The patch of target we care about today is a shallow, mixed surface: a few strands, the loops beside them and the start of a helix, with greasy side chains sitting close to a good deal of negative charge. The target is an iron-sulfur cluster biosynthesis family protein from Ectobacillus, possibly one domain of it. The binder is a small helical protein of 71 residues, and two of its helices cover that patch. Everything I say about structure or binding is computed; nobody has measured any of it.

Here is the target: MDVKITEKAKAAFHALRDTAIVRVHITPGGGCSAIVNLDLVWDELVPEEVVYEENLLYIQMNTYAKEYIGDTLIIDYGTGFRLYTPNETLGYGLSVQKVKPVPNEYC

And here is the binder we start from: SASFSKEDIKEIIRAIRFVYRLLSKAIARKLRKAKAKGKGLSEADIEELIELIPMGARYLARVIERARRRQ

Co-folded model of the target and the binder:
């Protein structure tokens, strides 16, 4: 997979941390929704899941996230982080969270 | 008794080198920024560096445990 990160996004990650170990976390939409949940999360380093590494910026994904996103991910920054593929917008206005969101258990 | 294969030992050594390089680069980056500002490292800088140590240790533990399960 190819990950493209704009200079604005790189600067935004490093404004938060000098060593930025980030996971693109995708979960099924709580069982009740066809829409997935996408979050950026500060996470443990899992080198085998790293899809992008440059200058102490690590972007990580598990197999589910890679399969959902496909061949190309673009990470940009504006009012918050913006993630998209050539085919669709995946999320915008994102911040990097310390804790992985818990899926809705009641669906 | 547990004995690691040559391939497992190489994997463990690569993981150790990876953690070492990560820590070295992280320290170097903070020192460069501190020098550019004419200041020493802040308490927050030191805390960020210290947090990398147990993270690296946890990664190494996972690599070793994977190798053990292959036995």
């Amino acid at each position: 997979m190819d990950v493209k990160i704009t200079e604005k996004a790189k600067a935004a990650f490093h404004a938060l941390r000098d060593t930025a170990i980030v996971r693109v976390h995708i979960t099924p939409g709580g069982g009740c929704s066809a829409i997935v949940n996408l979050d950026l999360v500060w996470d443990e380093l899992v080198p085998e899941e790293v899809v992008y590494e440059e200058n102490l910026l690590y972007i990580q994904m598990n197999t589910y996230a890679k399969e959902y996103i496909g061949d190309t991910l673009i990470i940009d920054y504006g009012t918050g982080f913006r993630l998209y593929t050539p085919n669709e917008t995946l999320g915008y206005g994102l911040s990097v969270q310390k804790v992985k969101p818990v899926p809705n258990e009641y669906c | 008794s547990a004995s690691f294969s040559k391939e497992d030992i190489k994997e463990i050594i690569r993981a150790i080198r990876f953690v070492y390089r990560l820590l070295s680069k992280a320290i170097a980056r903070k020192l460069r920024k501190a020098k550019a500002k004419g200041k020493g490292l802040s308490e927050a800088d030191i805390e960020e560096l210290i947090e990398l140590i147990p993270m690296g240790a946890r990664y190494l533990a996972r690599v070793i445990e994977r190798a053990r399960r292959r036995q």

Picture the contacts in three groups. On the binder's first helix, Phe18 and Leu22 sit against the target's Leu45, Pro47 and Tyr58. Further along, Lys25 pairs with the target's Glu53, while Arg29, Lys30 and Lys33 gather around its Asp18. On the second helix, Glu48 hydrogen-bonds to the target's backbone at Asp18 and Thr19, Met55 and Tyr59 cover greasy ground, and Arg58, Arg62 and Arg66 reach toward Glu44, Leu45 and Glu48. In each round, replacements go into the parent sequence, meaning the best design so far.

We begin with glutamine in place of Met55. Predicted call: does nothing to binding, so the parent sequence stands. Met55, on the second helix, packs against the target's Ile21 and Leu45. Gln55 leans on Glu44 instead, and its side chain hydrogen-bonds to the backbone of Leu45. Nearby, the binder's Arg62 gives up its own hydrogen bond to that backbone and pairs with the target's Glu48. Perhaps the new polar contacts roughly repay the lost greasy ones.

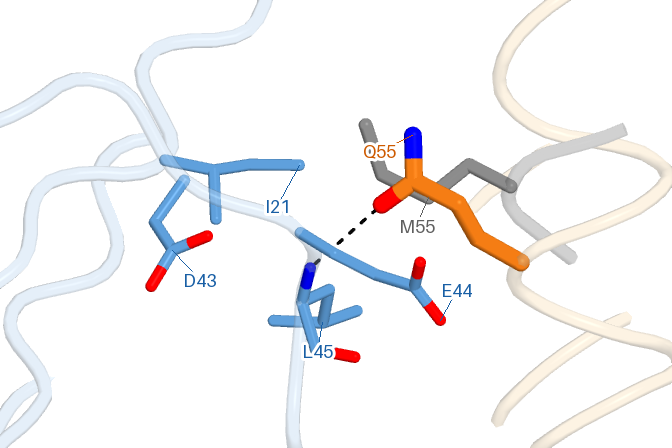
Glutamine in place of Met55, old side chain gray and new one orange, with the target's Ile21, Asp43, Glu44 and Leu45 in blue. In every panel, a dashed line is a polar contact in that particular model; the discussion ignores those that don't recur across predictions.

The next round makes two replacements on the first helix: valine in place of Ala26 and phenylalanine in place of Lys33. Bearing both, the binder is predicted to hold the target far less strongly, and the parent sequence is kept. Ala26 only grazes the target's Thr19 and Leu56; Lys33 lies along Asp18 and forms a salt bridge with it. The model can't place either new side chain reliably. Phenylalanine has no charge to offer Asp18, which may be part of the trouble, but the pair can't be separated.

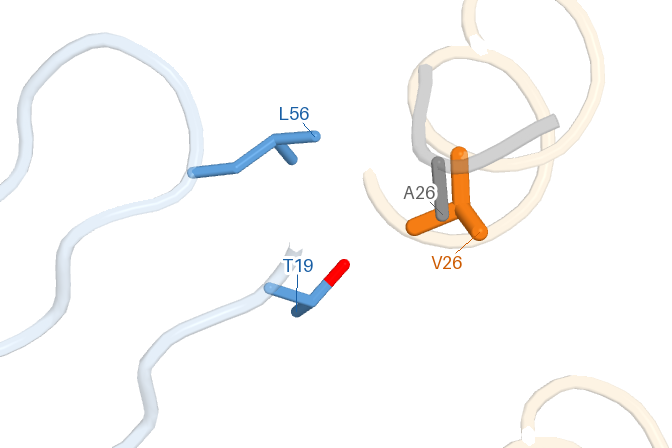
Valine in place of Ala26, with the target's Thr19 and Leu56.

Now alanine in place of Lys25, along with phenylalanine in place of Arg29. If these go ahead, the parent sequence is expected to remain the better binder, so it stays. Lys25 has a salt bridge with the target's Glu53 and packs on Leu56; Ala25 keeps only a light touch on Leu56. Arg29 pairs with Asp18, hydrogen-bonds to its backbone, and also covers His14 and Leu56. Phe29 rests on Asp18, Asn55 and Leu56. Two charged pairings disappear together, a plausible cost, though we can't say which matters more.

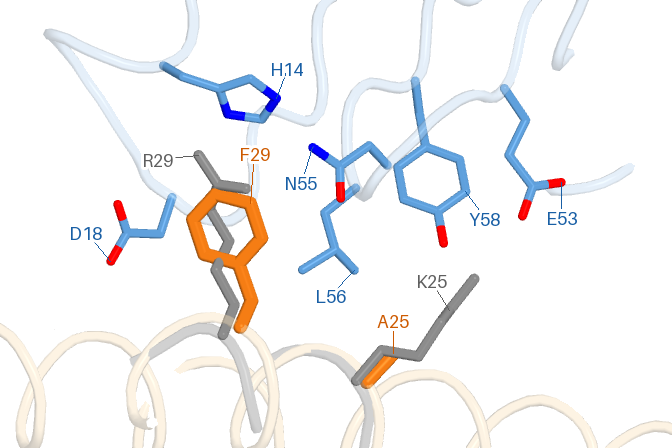
Phenylalanine in place of Arg29 and alanine in place of Lys25, with the target's His14, Asp18, Glu53, Asn55, Leu56 and Tyr58.

Over to the second helix: aspartate in place of Glu48, with isoleucine in place of Tyr59. Binding deteriorates sharply versus the parent sequence, says the prediction, and we don't carry these forward. Glu48's side chain hydrogen-bonds to the backbone of the target's Asp18 and Thr19. Asp48 has the same charge but is shorter, and holds no steady contact, perhaps because it can't reach. Ile59 still packs on Pro47 and adds Leu45, so its contacts look healthy. The binder's Leu52 also loses Thr19. The blame stays shared.

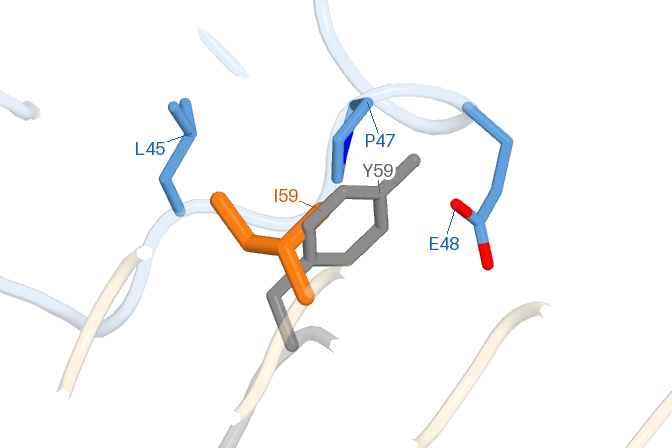
Isoleucine in place of Tyr59, with the target's Leu45, Pro47 and Glu48.

This round looks at serine in place of Asp45. Predicted call: reduces binding, and by a large margin, so the parent sequence stays. That's a puzzle. Asp45, near the start of the second helix, sits close to the target's Asp18, negative beside negative, and serine removes that clash. Yet the model has no dependable placement for Ser45. The contacts don't explain the drop; Asp45 may matter more within the binder than against the target.

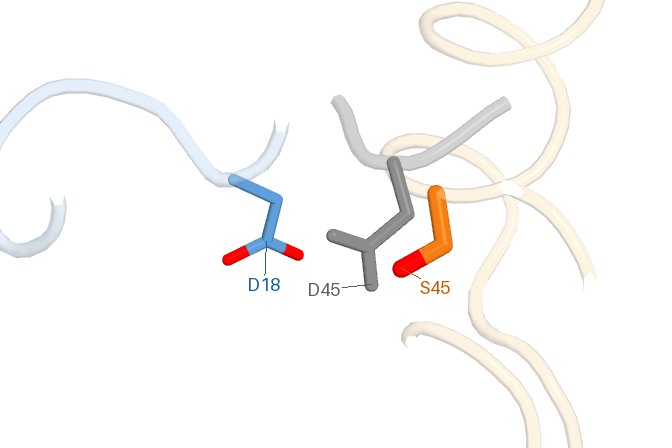
Serine in place of Asp45, with the target's Asp18.

Back to Lys25, now with glutamate in its place, plus methionine in place of Arg62. Bearing both, the binder is predicted to bind less strongly, and the parent sequence holds its position. Glu25 still packs on Leu56, but its salt bridge with the target's Glu53 has gone, and two negative charges now share that corner. Met62 drops the side chain's hydrogen bond to the backbone of Leu45 and merely brushes Glu48. Charge repulsion is a fair suspect, but this round alone can't clear Met62.

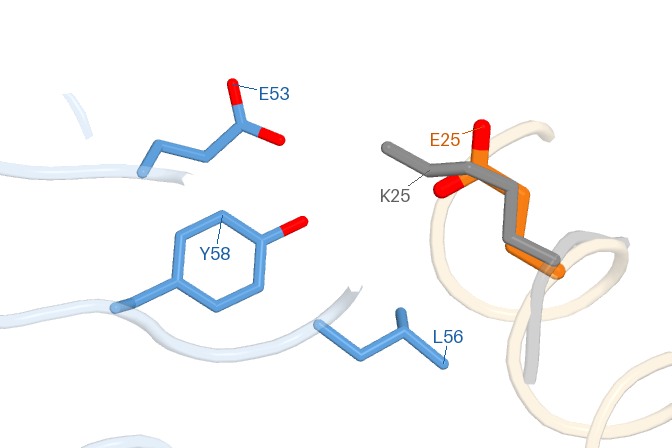
Glutamate in place of Lys25, with the target's Glu53, Leu56 and Tyr58.

Next, methionine in place of Arg29. If it goes ahead, the parent sequence should be matched as a binder, and with no gain predicted we leave it unchanged. Arg29 loses its salt bridge and its backbone hydrogen bond at the target's Asp18, along with its packing on His14. Met29 keeps the packing on Asp18 and Leu56. So a greasy side chain can apparently stand in for a charged one here, probably because Leu56 is itself greasy.

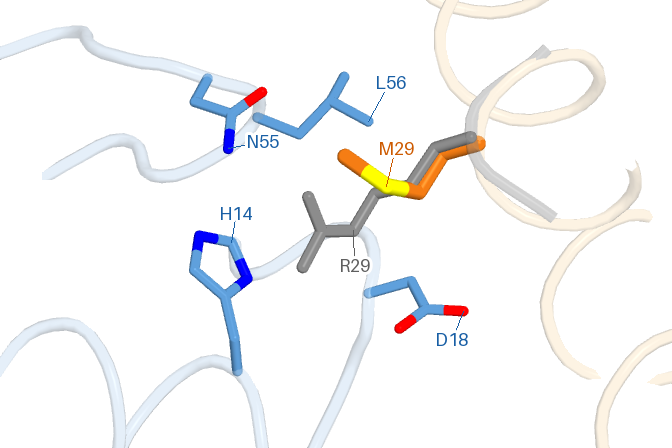
Methionine in place of Arg29, with the target's His14, Asp18, Asn55 and Leu56.

Glutamine in place of Lys25: binding is predicted to deteriorate versus the parent sequence, which we keep. This is a gentler change than glutamate, since it removes the positive charge without reversing it. Gln25 continues to pack on the target's Leu56, but the salt bridge with Glu53 is lost. With the packing retained, that missing charge pair is the likeliest reason for the fall.

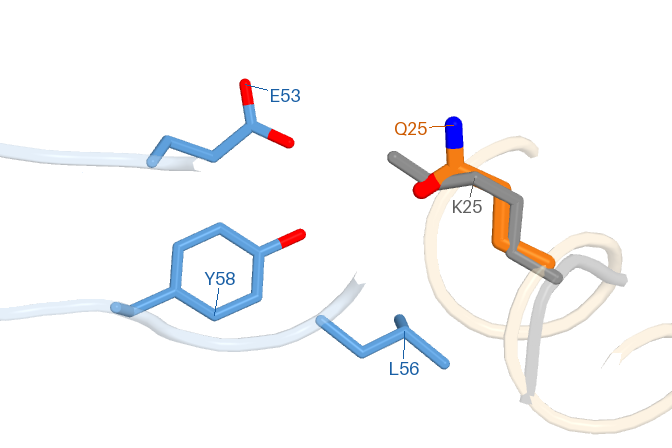
Glutamine in place of Lys25, with the target's Glu53, Leu56 and Tyr58.

Now a lone replacement at a familiar spot, lysine in place of Glu48. Predicted call: reduces binding, heavily, and the parent sequence survives. On charge alone you might have hoped for better, because Glu48 lies near the target's Asp18 and lysine would be its opposite. But Glu48 also makes those side-chain hydrogen bonds to the backbone of Asp18 and Thr19. Lys48 has no trustworthy placement, and losing those bonds may outweigh any attraction to Asp18.

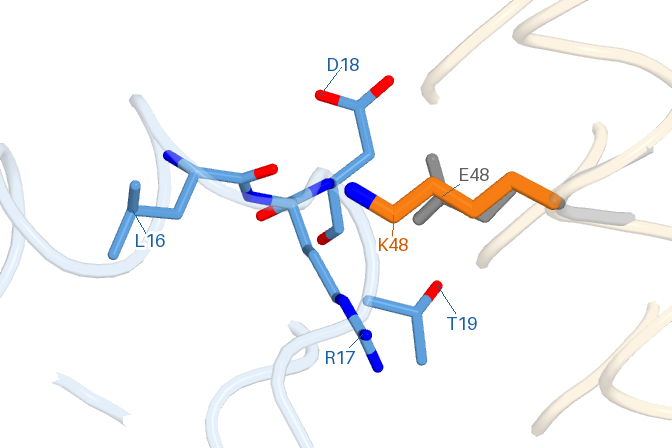
Lysine in place of Glu48, laid onto the earlier design's pose, with the target's Leu16, Arg17, Asp18 and Thr19.

This round pairs arginine in place of Asp45 with phenylalanine in place of Tyr59. Bearing the two, the binder is modelled as binding far less strongly, so neither is adopted. Arg45 ought to welcome the target's Asp18, and Phe59 keeps the aromatic ring that Tyr59 lays on Pro47, losing only the hydroxyl. Neither is placed with confidence. The contacts offer no explanation, though serine at position 45 fared just as badly on its own.

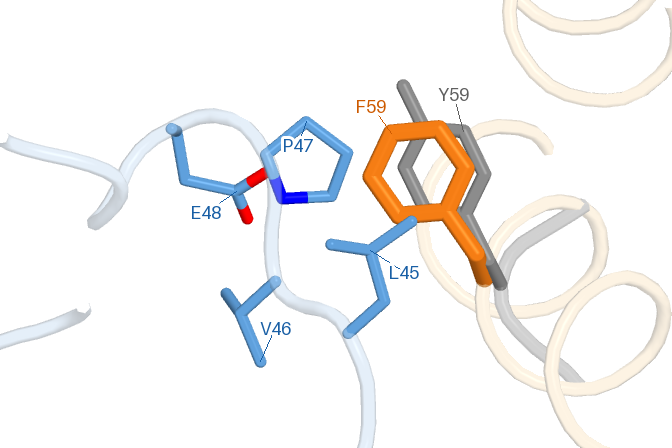
Phenylalanine in place of Tyr59, laid onto the earlier design's pose, with the target's Leu45, Val46, Pro47 and Glu48.

Isoleucine in place of Lys30 comes next, with histidine in place of Arg66. If they go ahead, the parent sequence will be much the better binder by prediction, so it stays. Lys30 packs on the target's Asp18 and forms a salt bridge with it; Arg66, far along the second helix, pairs with Glu48. Neither new side chain settles reliably. Isoleucine can't answer a negative charge, which may hurt, but two salt bridges are disturbed at once and the round doesn't divide the loss.

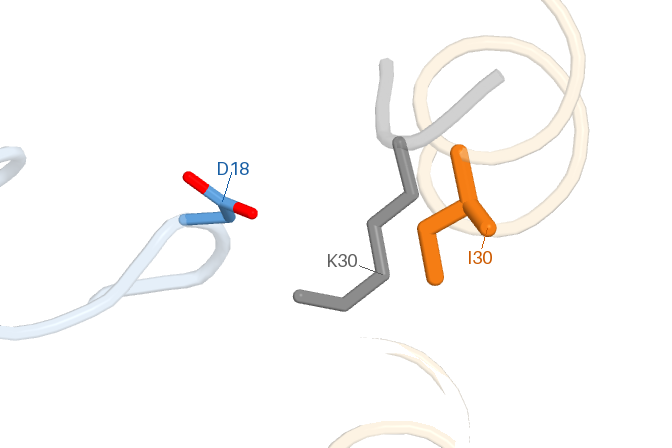
Isoleucine in place of Lys30, with the target's Asp18.

Here is arginine in place of Asp45 again, this time with tyrosine in place of Arg58. Binding falls far below that of the parent sequence, on the prediction, and the parent is retained. Arg58 has a salt bridge with the target's Glu44, which an uncharged tyrosine can't replace. Neither new residue has a reliable placement. Position 45 has now done badly in every setting tried, so Tyr58's own share remains unknown.

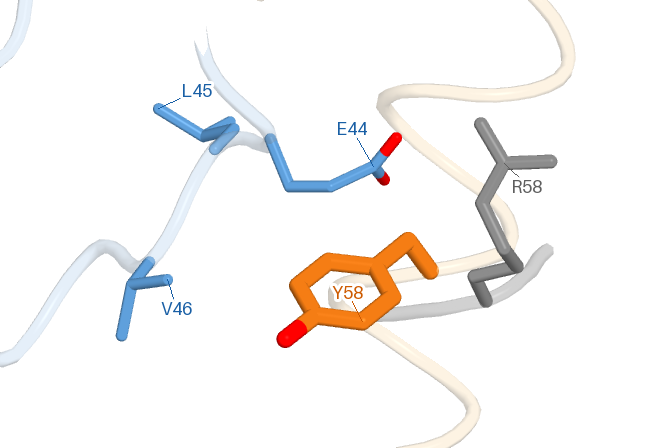
Tyrosine in place of Arg58, laid onto the earlier design's pose, with the target's Glu44, Leu45 and Val46.

We return to glutamate in place of Lys25, now alone. Predicted call: reduces binding, so the parent sequence remains. Glu25 packs on the target's Leu56 as Lys25 did, without the salt bridge to Glu53. This helps with the earlier pair: the charge reversal is enough by itself to produce a predicted loss, presumably through repulsion from Glu53. What Met62 added is still open.

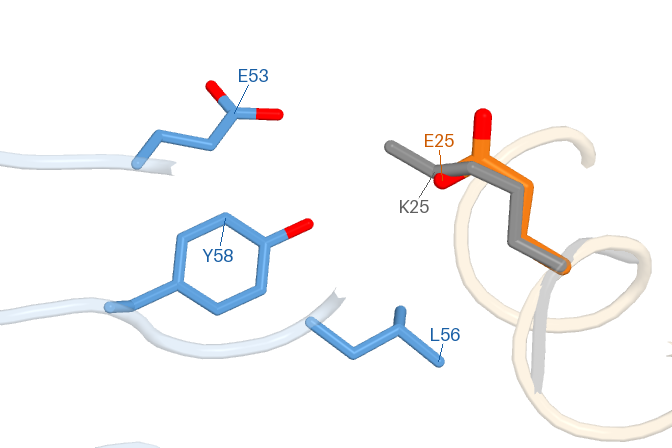
Glutamate in place of Lys25 on its own, with the target's Glu53, Leu56 and Tyr58.

Position 29 again, with leucine in place of Arg29. Bearing it, the binder is predicted to bind the target more strongly, and Leu29 enters the parent sequence. The salt bridge and backbone hydrogen bond at Asp18 go, as does the contact with His14; packing on Asp18 and Leu56 stays. Elsewhere, the binder's Leu22 gains Leu45 and Glu48 packs on Asp18, while Lys30 and Lys33 lose packing there. A compact greasy side chain probably suits Leu56 better than a charged one.

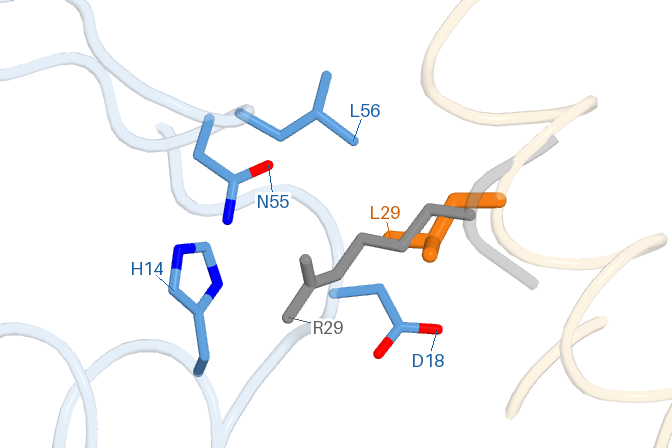
Leucine in place of Arg29, with the target's His14, Asp18, Asn55 and Leu56.

On that new parent, we try leucine in place of Met55 and histidine in place of Arg66. If they go ahead, the parent sequence is expected to be far the better binder, so Met55 and Arg66 stay. Met55 now packs on the target's Glu44 and Leu45; Leu55 packs on Ile21 and Leu45, a respectable greasy contact. His66 finds nothing steady, so the salt bridge with Glu48 is lost. The binder's Leu22 also leaves Leu45. These changes seem too modest to account for so large a drop.

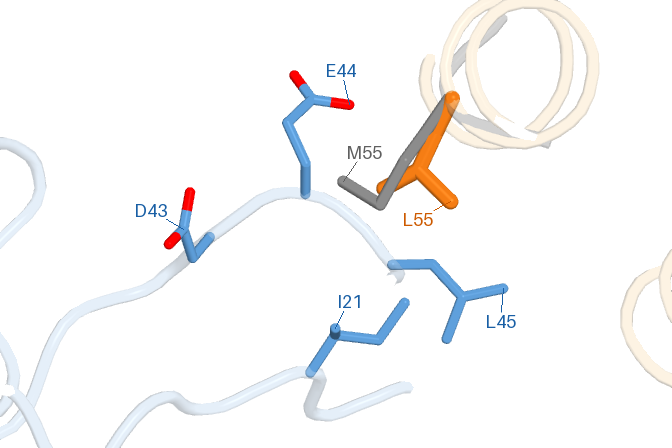
Leucine in place of Met55, with the target's Ile21, Asp43, Glu44 and Leu45.

Alanine in place of Lys25, plus glycine in place of Pro54: binding is predicted to improve over the parent sequence, and both are carried forward beside Leu29. Ala25 abandons the salt bridge with the target's Glu53 but packs on Leu56. Position 54, on the second helix, has no steady target contact before or after. Some listed contacts even vanish, including Met55's with Glu44 and Leu45. So the contacts don't explain the gain, and we can't say which replacement earns it.

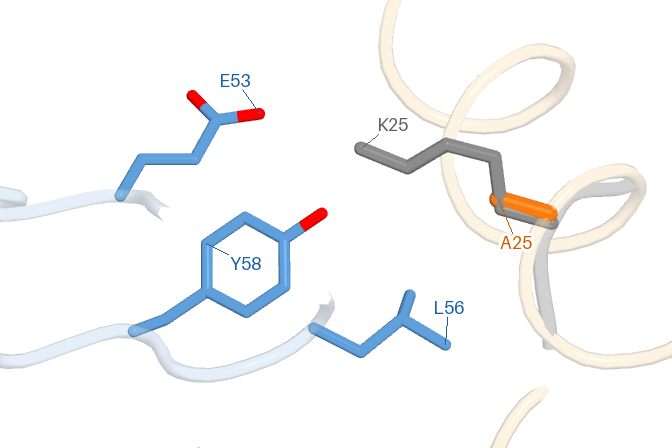
Alanine in place of Lys25, with the target's Glu53, Leu56 and Tyr58.

Then glutamate in place of Arg66. Predicted call: does nothing to binding, and the parent sequence stays as it is. Arg66 has a salt bridge with the target's Glu48; Glu66 carries the same charge as that residue and makes no steady contact. Losing the pair appears to cost little, perhaps because the contact is a minor one. That makes it harder to blame the earlier histidine rounds on this salt bridge alone.

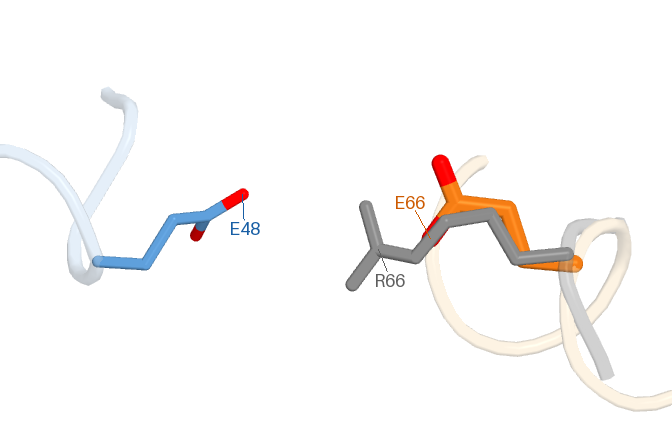
Glutamate in place of Arg66, with the target's Glu48.

So the best design carries Leu29, Ala25 and Gly54, and is predicted to bind far better than the one we started from: SASFSKEDIKEIIRAIRFVYRLLSAAIALKLRKAKAKGKGLSEADIEELIELIGMGARYLARVIERARRRQ

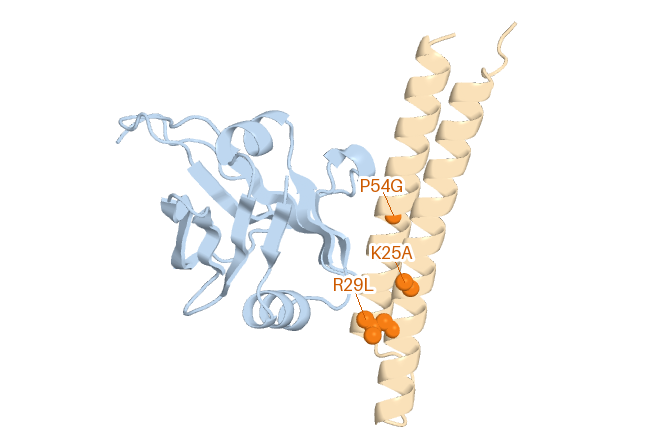
The whole final complex, target pale blue and binder pale orange, with the side chains that differ from the start as orange spheres.

What does this target want from a binder? The predictions favor a greasy stretch on the first helix: Phe18 and Leu22 against Leu45, Pro47 and Tyr58, then leucine at 29 over Leu56. Methionine at 29 only matches arginine there, and phenylalanine was tried only within a losing pair. At 25, glutamate and glutamine both lose to lysine; alanine appears in one losing pair and one winning pair, so its merit depends on company we can't untangle. In the final model, the binder's Arg21 pairs with Glu53.

Around Asp18, the models favor keeping Lys30 and Lys33, though each was changed only alongside something else. On the second helix, glutamate at 48 looks valuable for its hydrogen bonds to the target's backbone, and lysine there is predicted to be costly. Keep Asp45 too, even though its contacts don't tell us why. Tyr59 on Pro47 and Arg58 by Glu44 are sensible to keep, but their replacements were never tested alone. Positions 55 and 66 each tolerate at least one polar or charged swap. The thing to avoid is judging by charge alone: near Asp18, the obvious fix of removing a neighboring negative charge is predicted to fail at both 45 and 48.